# An antibody Fv against a bacterial DUF4926 protein

Let's begin with an aspartate. It sits on a strand of our target, a bacterial DUF4926 domain-containing protein, and in the starting design both antibody chains reach toward it with a positive charge.

The target sequence: MMNELNRFVLTEDLPEHGLSAGDLGTIVMVHQPEGDYSGPEGYTAEFTFLTGETRAVVDLRPDQVRPARDGEVARATKAA

The starting Fv: VH: EVQLVESGGGLVQPGGSLRLSCAASGFTISSYKMHWVRQAPGKGLEWVGAILPARGLTNYADSVKGRFTISADTSKNTAYLQMNSLRAEDTAVYYCARLTLGLPAFILRYWGQGTLVTVSS VL: DIQMTQSPSSLSASVGDRVTITCRASQVIDDYLAWYQQKPGKAPKLLIYAADNLQSGVPSRFSGSGSGTDFTLTISSLQPEDFATYYCQQSYSTSRTFGQGTKVEIK

Here is the predicted structure of the unmutated complex.
Amino acid sequence: MMNELNRFVLTEDLPEHGLSAGDLGTIVMVHQPEGDYSGPEGYTAEFTFLTGETRAVVDLRPDQVRPARDGEVARATKAA
Amino acid sequence: EVQLVESGGGLVQPGGSLRLSCAASGFTISSYKMHWVRQAPGKGLEWVGAILPARGLTNYADSVKGRFTISADTSKNTAYLQMNSLRAEDTAVYYCARLTLGLPAFILRYWGQGTLVTVSS
Amino acid sequence: DIQMTQSPSSLSASVGDRVTITCRASQVIDDYLAWYQQKPGKAPKLLIYAADNLQSGVPSRFSGSGSGTDFTLTISSLQPEDFATYYCQQSYSTSRTFGQGTKVEIK
């Protein structure tokens, strides 16, 4: 489970948003279950260019986000 | 009781502008995503866009990008849809809707009554 | 955007009939599919979420099925109050898209 303001790594391509697995994002809202829904939480996430400009705002499932793993590094690359 | 009330619809000429309001009660809009959906007369539903009021982050359908702007005033518990460069195909009843939290939060459970926008010479 | 294709576009049926409406997504959307009912002059009302979960307060004659790309809304025994237009909607991507609608009319 991820929390608001957590940084995360995207786990699958989202070509409709110009995003790829491995892209870094930030959780900007956690959507907790309510009512009679007992399933998992949802996320709204922001991806930014290195300049800080918003690249995409997306709604994500828990299986589309993960924390960074040991040894992973960020590198500048051109968005698709 | 969750209620959403749209206002600001009317008659406008092509190329004109109009701002719609969505006044919310029974919940605080900064805790949710707010959506706009439109329906042309005799046609189906078309998603227009959304805002996360707490952060001011927005998304738009391709058909309205660059012409429409969604905003919110959390102190008035109200979302807005600013429509510019209006075209005849923008004629529709405009609804605001709220997500339910959790994975069903990507689902539009609560809807307003709608406000009619007519774009005509 | 993910395109949602409903069929049929309209149908006529009698009270008591079993009615089946289908919805097809242009890509896999798992079970992120909702069904809405809309009566003339009214806002849409949520019936089914996550493909097969009945919303609270919706009669049990409504059911949903499917996953992936092909989904079905079934009304097991049509009632007079069920004459309406029905829409599917994907919630898989941030750009929520609806099907074109299916109008159910009384014969």

Numbering is sequential along each chain. Antibody residues carry VH or VL, and unprefixed residues belong to the target. Nothing here is measured in a lab: the structures are predicted, and every effect is judged from the computed interface.

Our aspartate is D59, and its salt-bridge partners are VH K33 and VL R96. Nearby, CDR-H2 covers V28, M29 and V57 on the target's strands. CDR-H3 follows the loop from E34 to P40, while VL tyrosines lie against Y37 and R61. At each step, a script changes the running best and we compare the two.

## VH K33T and VH R55K

We begin with VH K33T and VH R55K, and predicted affinity decreases. In CDR-H1, the short, neutral threonine gives up the salt bridge to D59. In CDR-H2, lysine only brushes E4, L5 and V28, where arginine paired with E4 and leaned on V28. Either lost charge pair could be responsible. We keep the starting design.

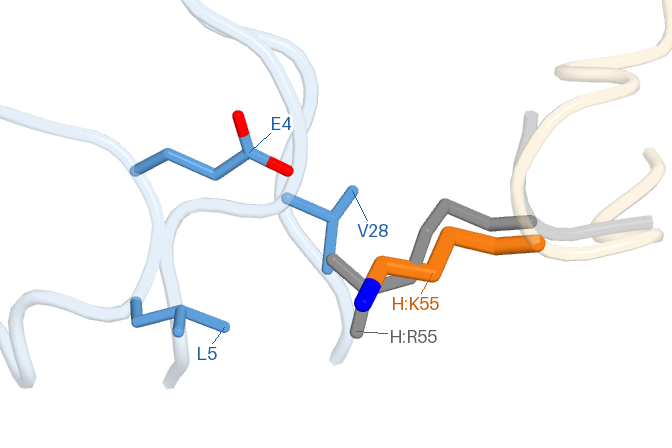
VH R55K near E4, L5 and V28, with the old side chain gray, the new one orange and target residues blue. Only one of the repeated predictions is pictured each time, with dashes for its possible hydrogen bonds; the text follows the consensus of the predictions, so the two can differ.

## VL Y32F and VL S93K

Together, VL Y32F and VL S93K are predicted to be harmless, with no clear gain. Phenylalanine in CDR-L1 still rests against R61 but lacks the hydroxyl that hydrogen-bonded to it. Lysine in CDR-L3 forms a salt bridge with E16, which serine hardly reached. The effects may cancel, or both may be small. Neither change is kept.

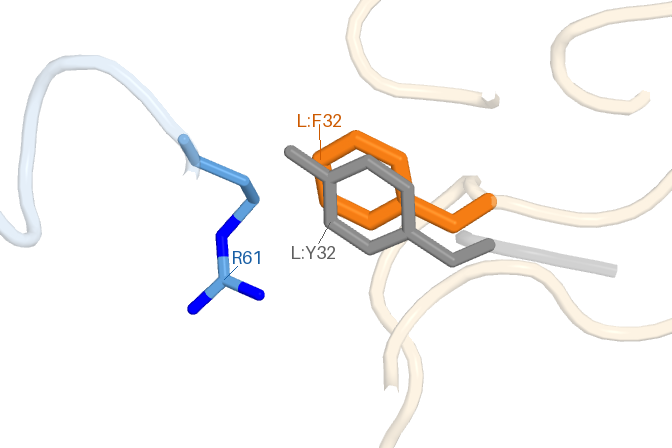
VL Y32F beside R61.

## VL Y32R and VL Y49L

Next come VL Y32R and VL Y49L, which are predicted to impair binding. The arginine stays against R61, but loses the hydrogen bond and brings positive charge toward positive charge. In the framework, leucine still meets Y37, though without an aromatic ring. We cannot separate these possible costs, and we leave both changes behind.

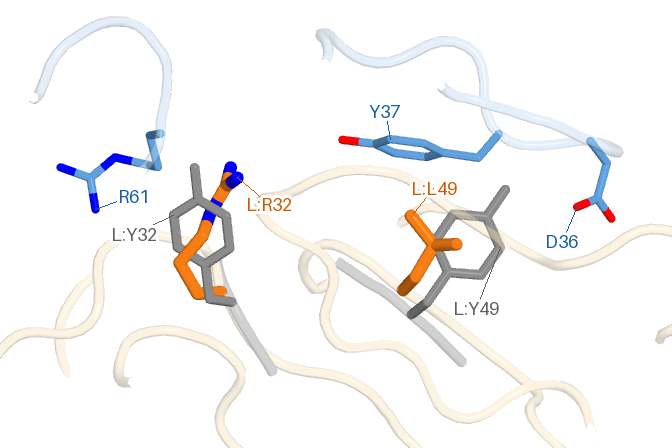
VL Y32R and VL Y49L with D36, Y37 and R61.

## VH G102R and VL Q55E

With VH G102R and VL Q55E, predicted affinity increases. The CDR-H3 glycine only skimmed the target, whereas arginine lies against E34, a suitable neighbor for a positive side chain. VH L101 also gains contact with H31 and P33, and VH L52 with T44. VL position 55, in CDR-L2, has no consistent target contact before or after. That makes arginine the likelier contributor, though it is not tested alone. This pair becomes our running best.

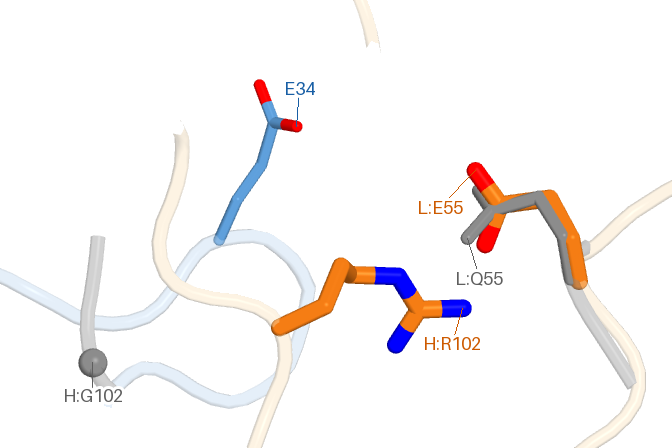
VH G102R and VL Q55E, with E34 drawn and the old binder laid onto the new pose.

## VH Y32F and VL S93L

The predicted effect of VH Y32F with VL S93L is negative. VH position 32, in CDR-H1, only grazes M29 with either ring. VL S93 by now rests against E16, and leucine extends that contact to H17. A greasy side chain may suit this polar patch poorly, but the contacts do not settle the cause. The running best stands.

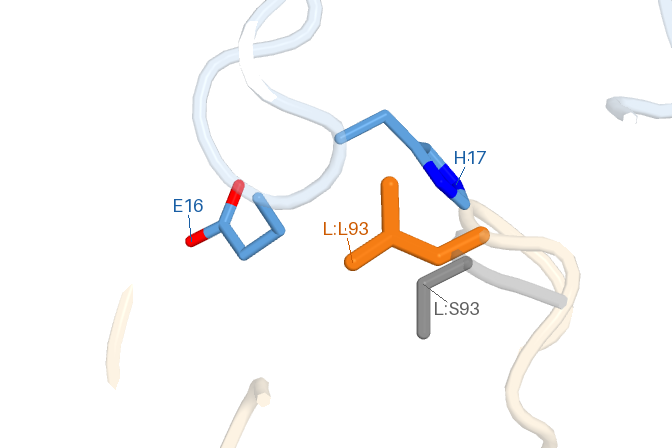
VL S93L beside E16 and H17.

## VH F106H

Now a single change, VH F106H, is predicted to destabilize the complex strongly. This CDR-H3 phenylalanine nestles against H31, G42, D59 and L60. Histidine retains H31 and D59 but loses the others, and the whole pose shifts, with VH L101 leaving H31. A smaller, more polar ring apparently cannot fill the same space. Phenylalanine stays.

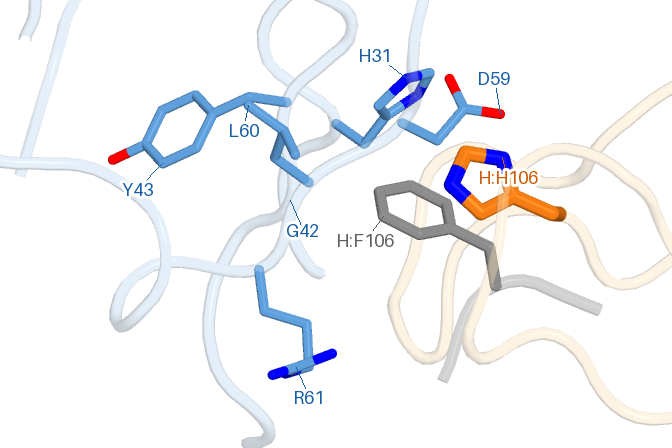
VH F106H among H31, G42, D59, L60 and R61.

## VH L57W and VH F106N

When we combine VH L57W and VH F106N, predicted affinity decreases sharply. The model cannot place the antibody with confidence, so we have no new contacts to interpret. Tryptophan may crowd the CDR-H2 leucine's spot against V28, E46 and V57, while asparagine removes the ring that mattered in the previous step. We discard both.

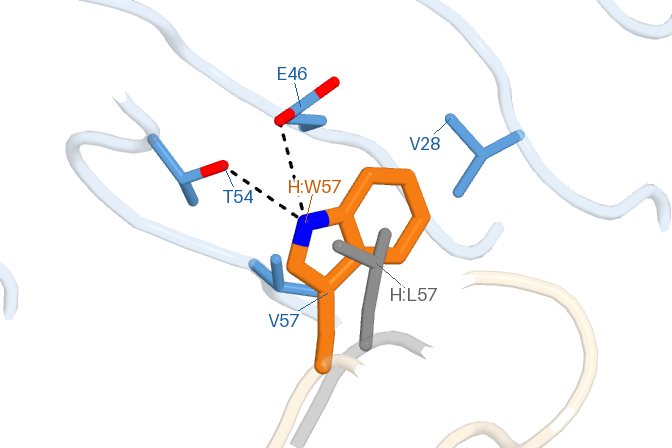
VH L57W with V28, E46, T54 and V57.

## VH K33R and VL Y32R

VH K33R together with VL Y32R is predicted to improve binding. Like lysine, VH R33 pairs with D59, but its broad guanidinium-tipped side chain also lies against T44 and V57 and hydrogen-bonds to the V57 backbone. Elsewhere, VH N59 bonds to that backbone and VH P104 to R61.

VL R32, meanwhile, trades tyrosine's hydrogen bond for a potentially repulsive approach to R61. The contacts therefore point toward VH R33, without isolating it. We carry both arginines forward.

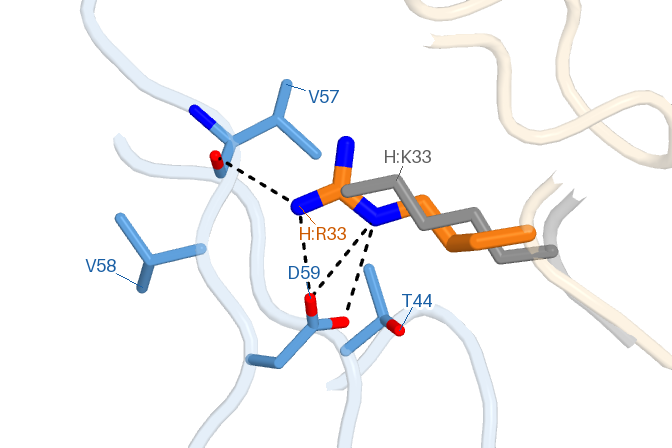
VH K33R with T44, V57, V58 and D59.

## VH L57F and VH N59H

Within CDR-H2, VH L57F and VH N59H are predicted to be harmful. Phenylalanine meets E46 and V57 just as leucine does. Histidine, however, loses the asparagine's hydrogen bond to the V57 backbone, and VH L52 slips off V28. The lost bond is a plausible cause, although the bulkier ring may contribute. We keep neither.

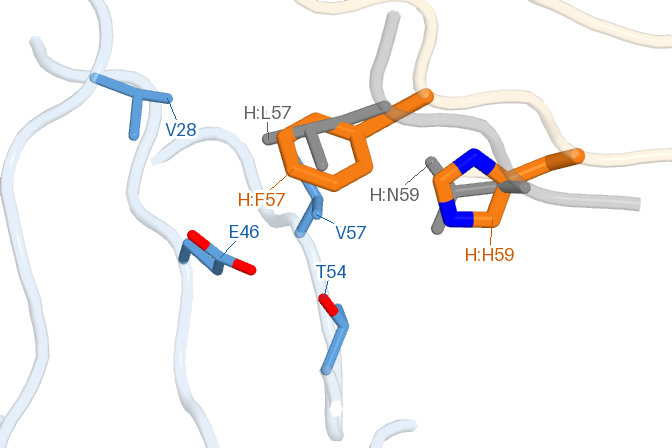
VH L57F and VH N59H near V28, E46, T54 and V57.

## VL T94Y

On its own, VL T94Y has a strongly negative predicted effect. This CDR-L3 threonine bonds through its backbone to H17 and also hydrogen-bonds to the V57 backbone. Tyrosine merely leans on V57, and both VH R33 and VH N59 lose their bonds there too. One large ring seems to disturb a network shared by both chains, so we retain threonine.

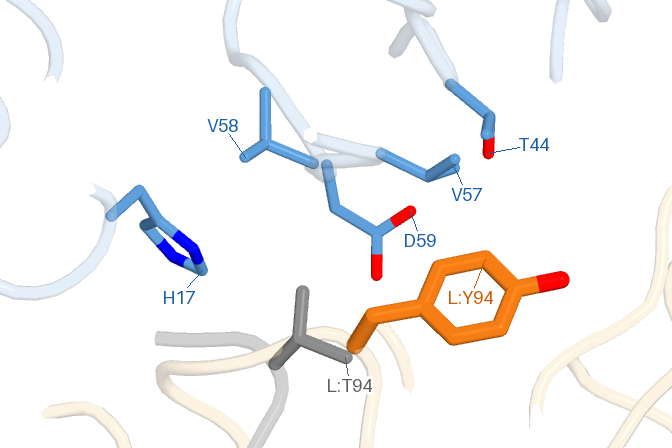
VL T94Y with H17, T44, V57 and D59.

## VH L101P and VH P104Y

Back in CDR-H3, VH L101P and VH P104Y are predicted to impair binding severely. The leucine touches H31, P33 and E41 and makes a backbone-to-backbone hydrogen bond with E34. Proline, which has no amide hydrogen to donate, keeps only H31. Tyrosine spreads over P40, R61 and P62 but loses VH P104's backbone bond to R61. Both changes could reshape the loop, and neither is kept.

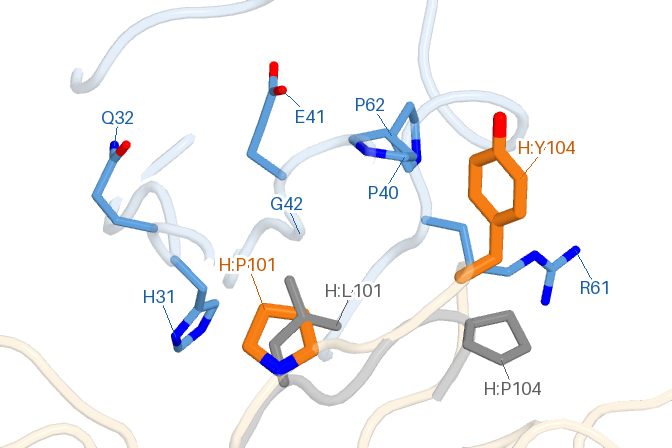
VH L101P and VH P104Y near H31, P40, E41, R61 and P62.

## VH Y32F and VH R33K

For VH Y32F with VH R33K, we see a large decrease in predicted affinity. Lysine preserves the D59 salt bridge but gives up T44 and V57, including the backbone bond. This suggests that arginine offers more than charge. Still, VH Y32F, which again only grazes M29, has now appeared in two unfavorable pairs and may share the blame. The running best is unchanged.

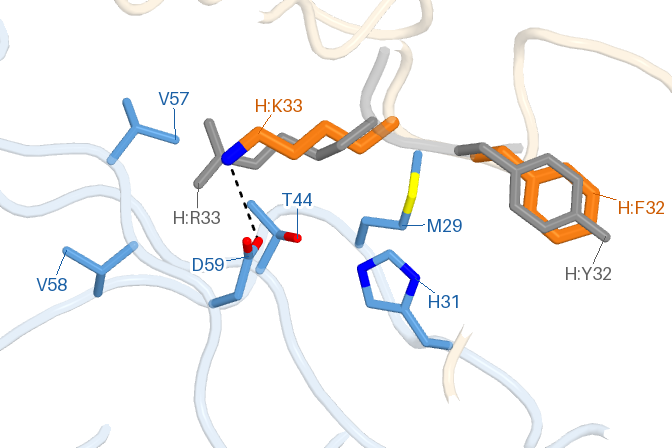
VH R33K and VH Y32F with M29, T44, V57 and D59.

## VH L52F and VH R98H

VH L52F and VH R98H are predicted to be very harmful, leaving no reliable model of the complex. The CDR-H2 leucine fits against V28, M29 and T44, where a rigid ring may be too large. At the base of CDR-H3, histidine is shorter than arginine and mostly neutral, a poor substitute in the salt bridge with E34. Either could matter, and we drop both.

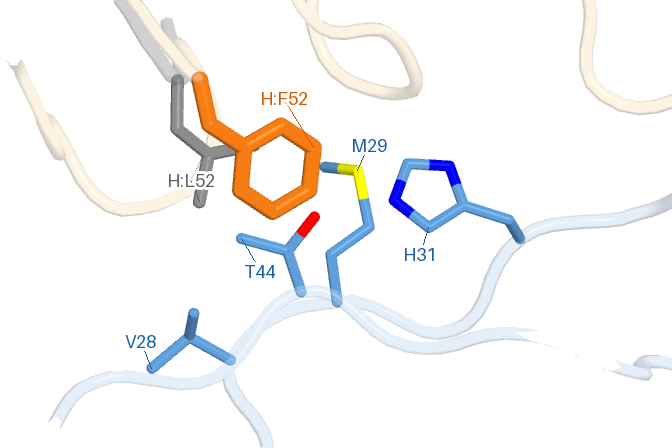
VH L52F near V28, M29, H31 and T44, with the variant laid onto the earlier design's pose.

## VH L103P

The single change VH L103P is predicted to stabilize the complex. Leucine contacts P33 and Y37, while proline sits against P33, G39 and P40. Its neighbors gain too: VH R102 forms a salt bridge with E34 and meets Y37, and VH P104 settles against R61. Proline restricts the backbone, so it may hold CDR-H3 in a shape that matches the target loop. This is our new running best.

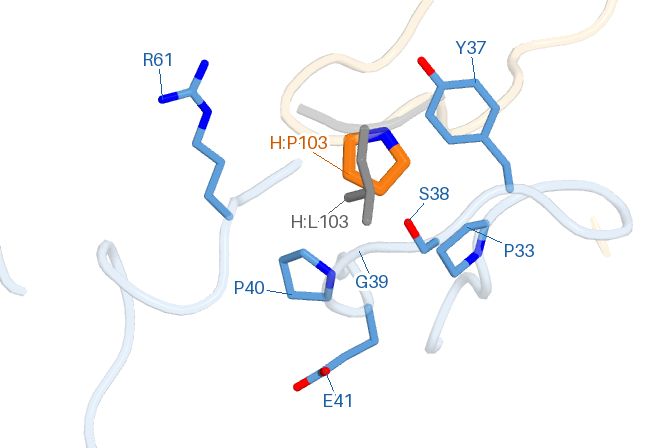
VH L103P with P33, Y37, G39 and P40.

## VH L57I and VH R98A

With VH L57I and VH R98A, predicted affinity decreases steeply, and the antibody's placement becomes uncertain. Isoleucine branches closer to the backbone than leucine and may fit differently against V28, E46 and V57. Alanine cannot replace the salt bridge to E34. We cannot apportion the loss, and we set the pair aside.

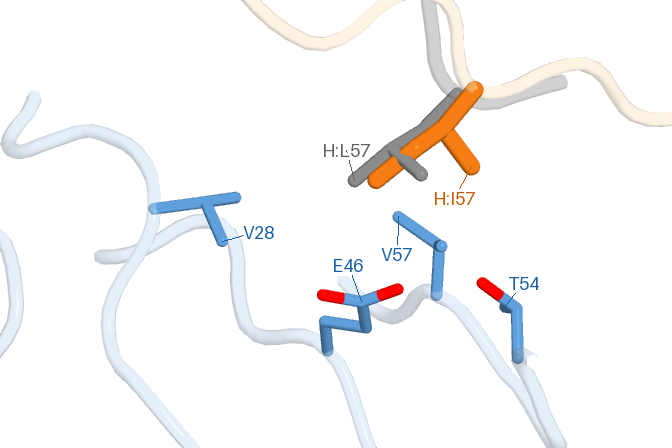
VH L57I with V28, E46, T54 and V57.

## VH R98M and VH P103G

The pair VH R98M and VH P103G is predicted to destabilize the complex. Uncharged methionine loses E34 and finds no lasting partner. Glycine gives up G39 and P40, scarcely reaches P33 and probably loosens the loop, as VH P104 no longer rests against R61. New polar contacts elsewhere, including VH T100 with E34, evidently do not compensate. Arginine and proline remain.

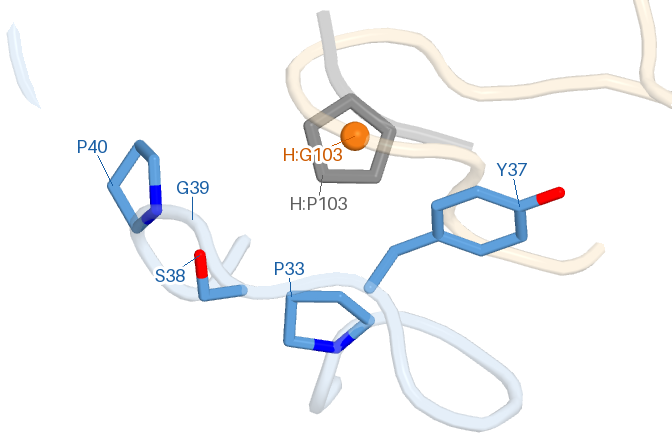
VH P103G beside P33, Y37, G39 and P40.

## VH N59G

VH N59G, by itself, is predicted to impair binding. Removing the side chain removes its hydrogen bond to the V57 backbone. Further off, VH L52 loses T44 and VH P104 loses R61. Together with the earlier histidine, this suggests that the asparagine's amide helps seat the antibody, and we keep it.

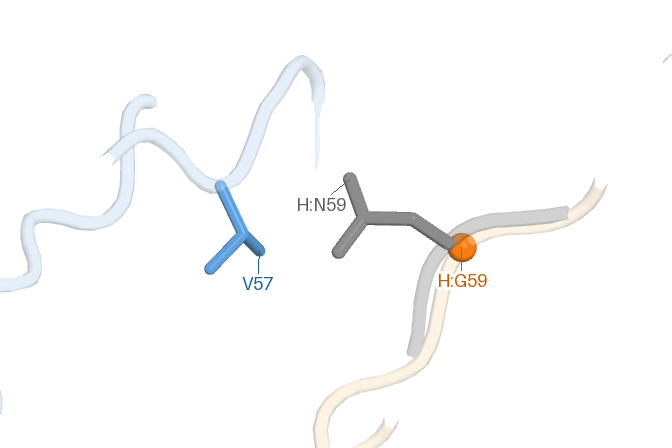
VH N59G beside V57.

## What this target wants from a binder

Our best design overall carries VH K33R, VH G102R, VH L103P, VL Y32R and VL Q55E. Its modelled interface is confident, and its predicted affinity is far higher than at the start.

Its sequence: VH: EVQLVESGGGLVQPGGSLRLSCAASGFTISSYRMHWVRQAPGKGLEWVGAILPARGLTNYADSVKGRFTISADTSKNTAYLQMNSLRAEDTAVYYCARLTLRPPAFILRYWGQGTLVTVSS VL: DIQMTQSPSSLSASVGDRVTITCRASQVIDDRLAWYQQKPGKAPKLLIYAADNLESGVPSRFSGSGSGTDFTLTISSLQPEDFATYYCQQSYSTSRTFGQGTKVEIK

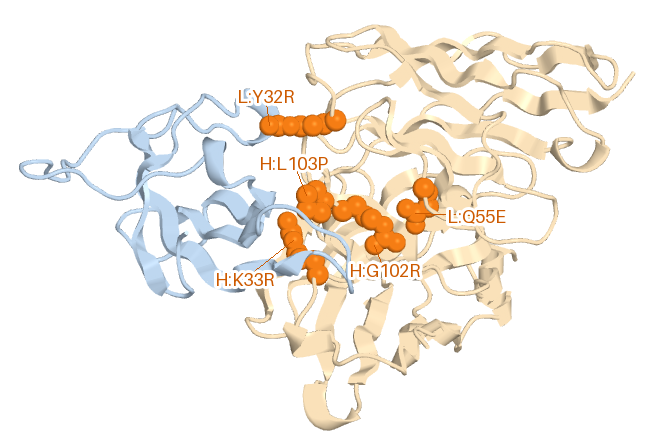
The final complex, with the target pale blue, the binder pale orange and side chains that differ from the start as orange spheres.

The predictions favor arginines facing the target's acids: VH R33 and VL R96 at D59, VH R98 and VH R102 at E34, and VH R55 at E4. Much of that support comes from paired changes, and VL R96 is never varied. VL R32 ends up paired with E12 but remains close to R61, so its own contribution is uncertain.

Along the target's strands, the predictions favor leucines at VH 52 and VH 57 over V28, M29 and V57, and small hydrogen-bonding side chains, VH N59 and VL T94, at the V57 backbone. In CDR-H3, they favor phenylalanine at VH 106 against H31, G42 and D59, and proline at VH 103 against P33, G39 and P40, with VH L101 and VH P104 keeping their backbone bonds.

They disfavor bulky rings around V57, polar replacements for VH F106, and designs that surrender the salt bridges to D59 or E34. Added contact is not enough, in these models, when it costs the hydrogen bonds already in place.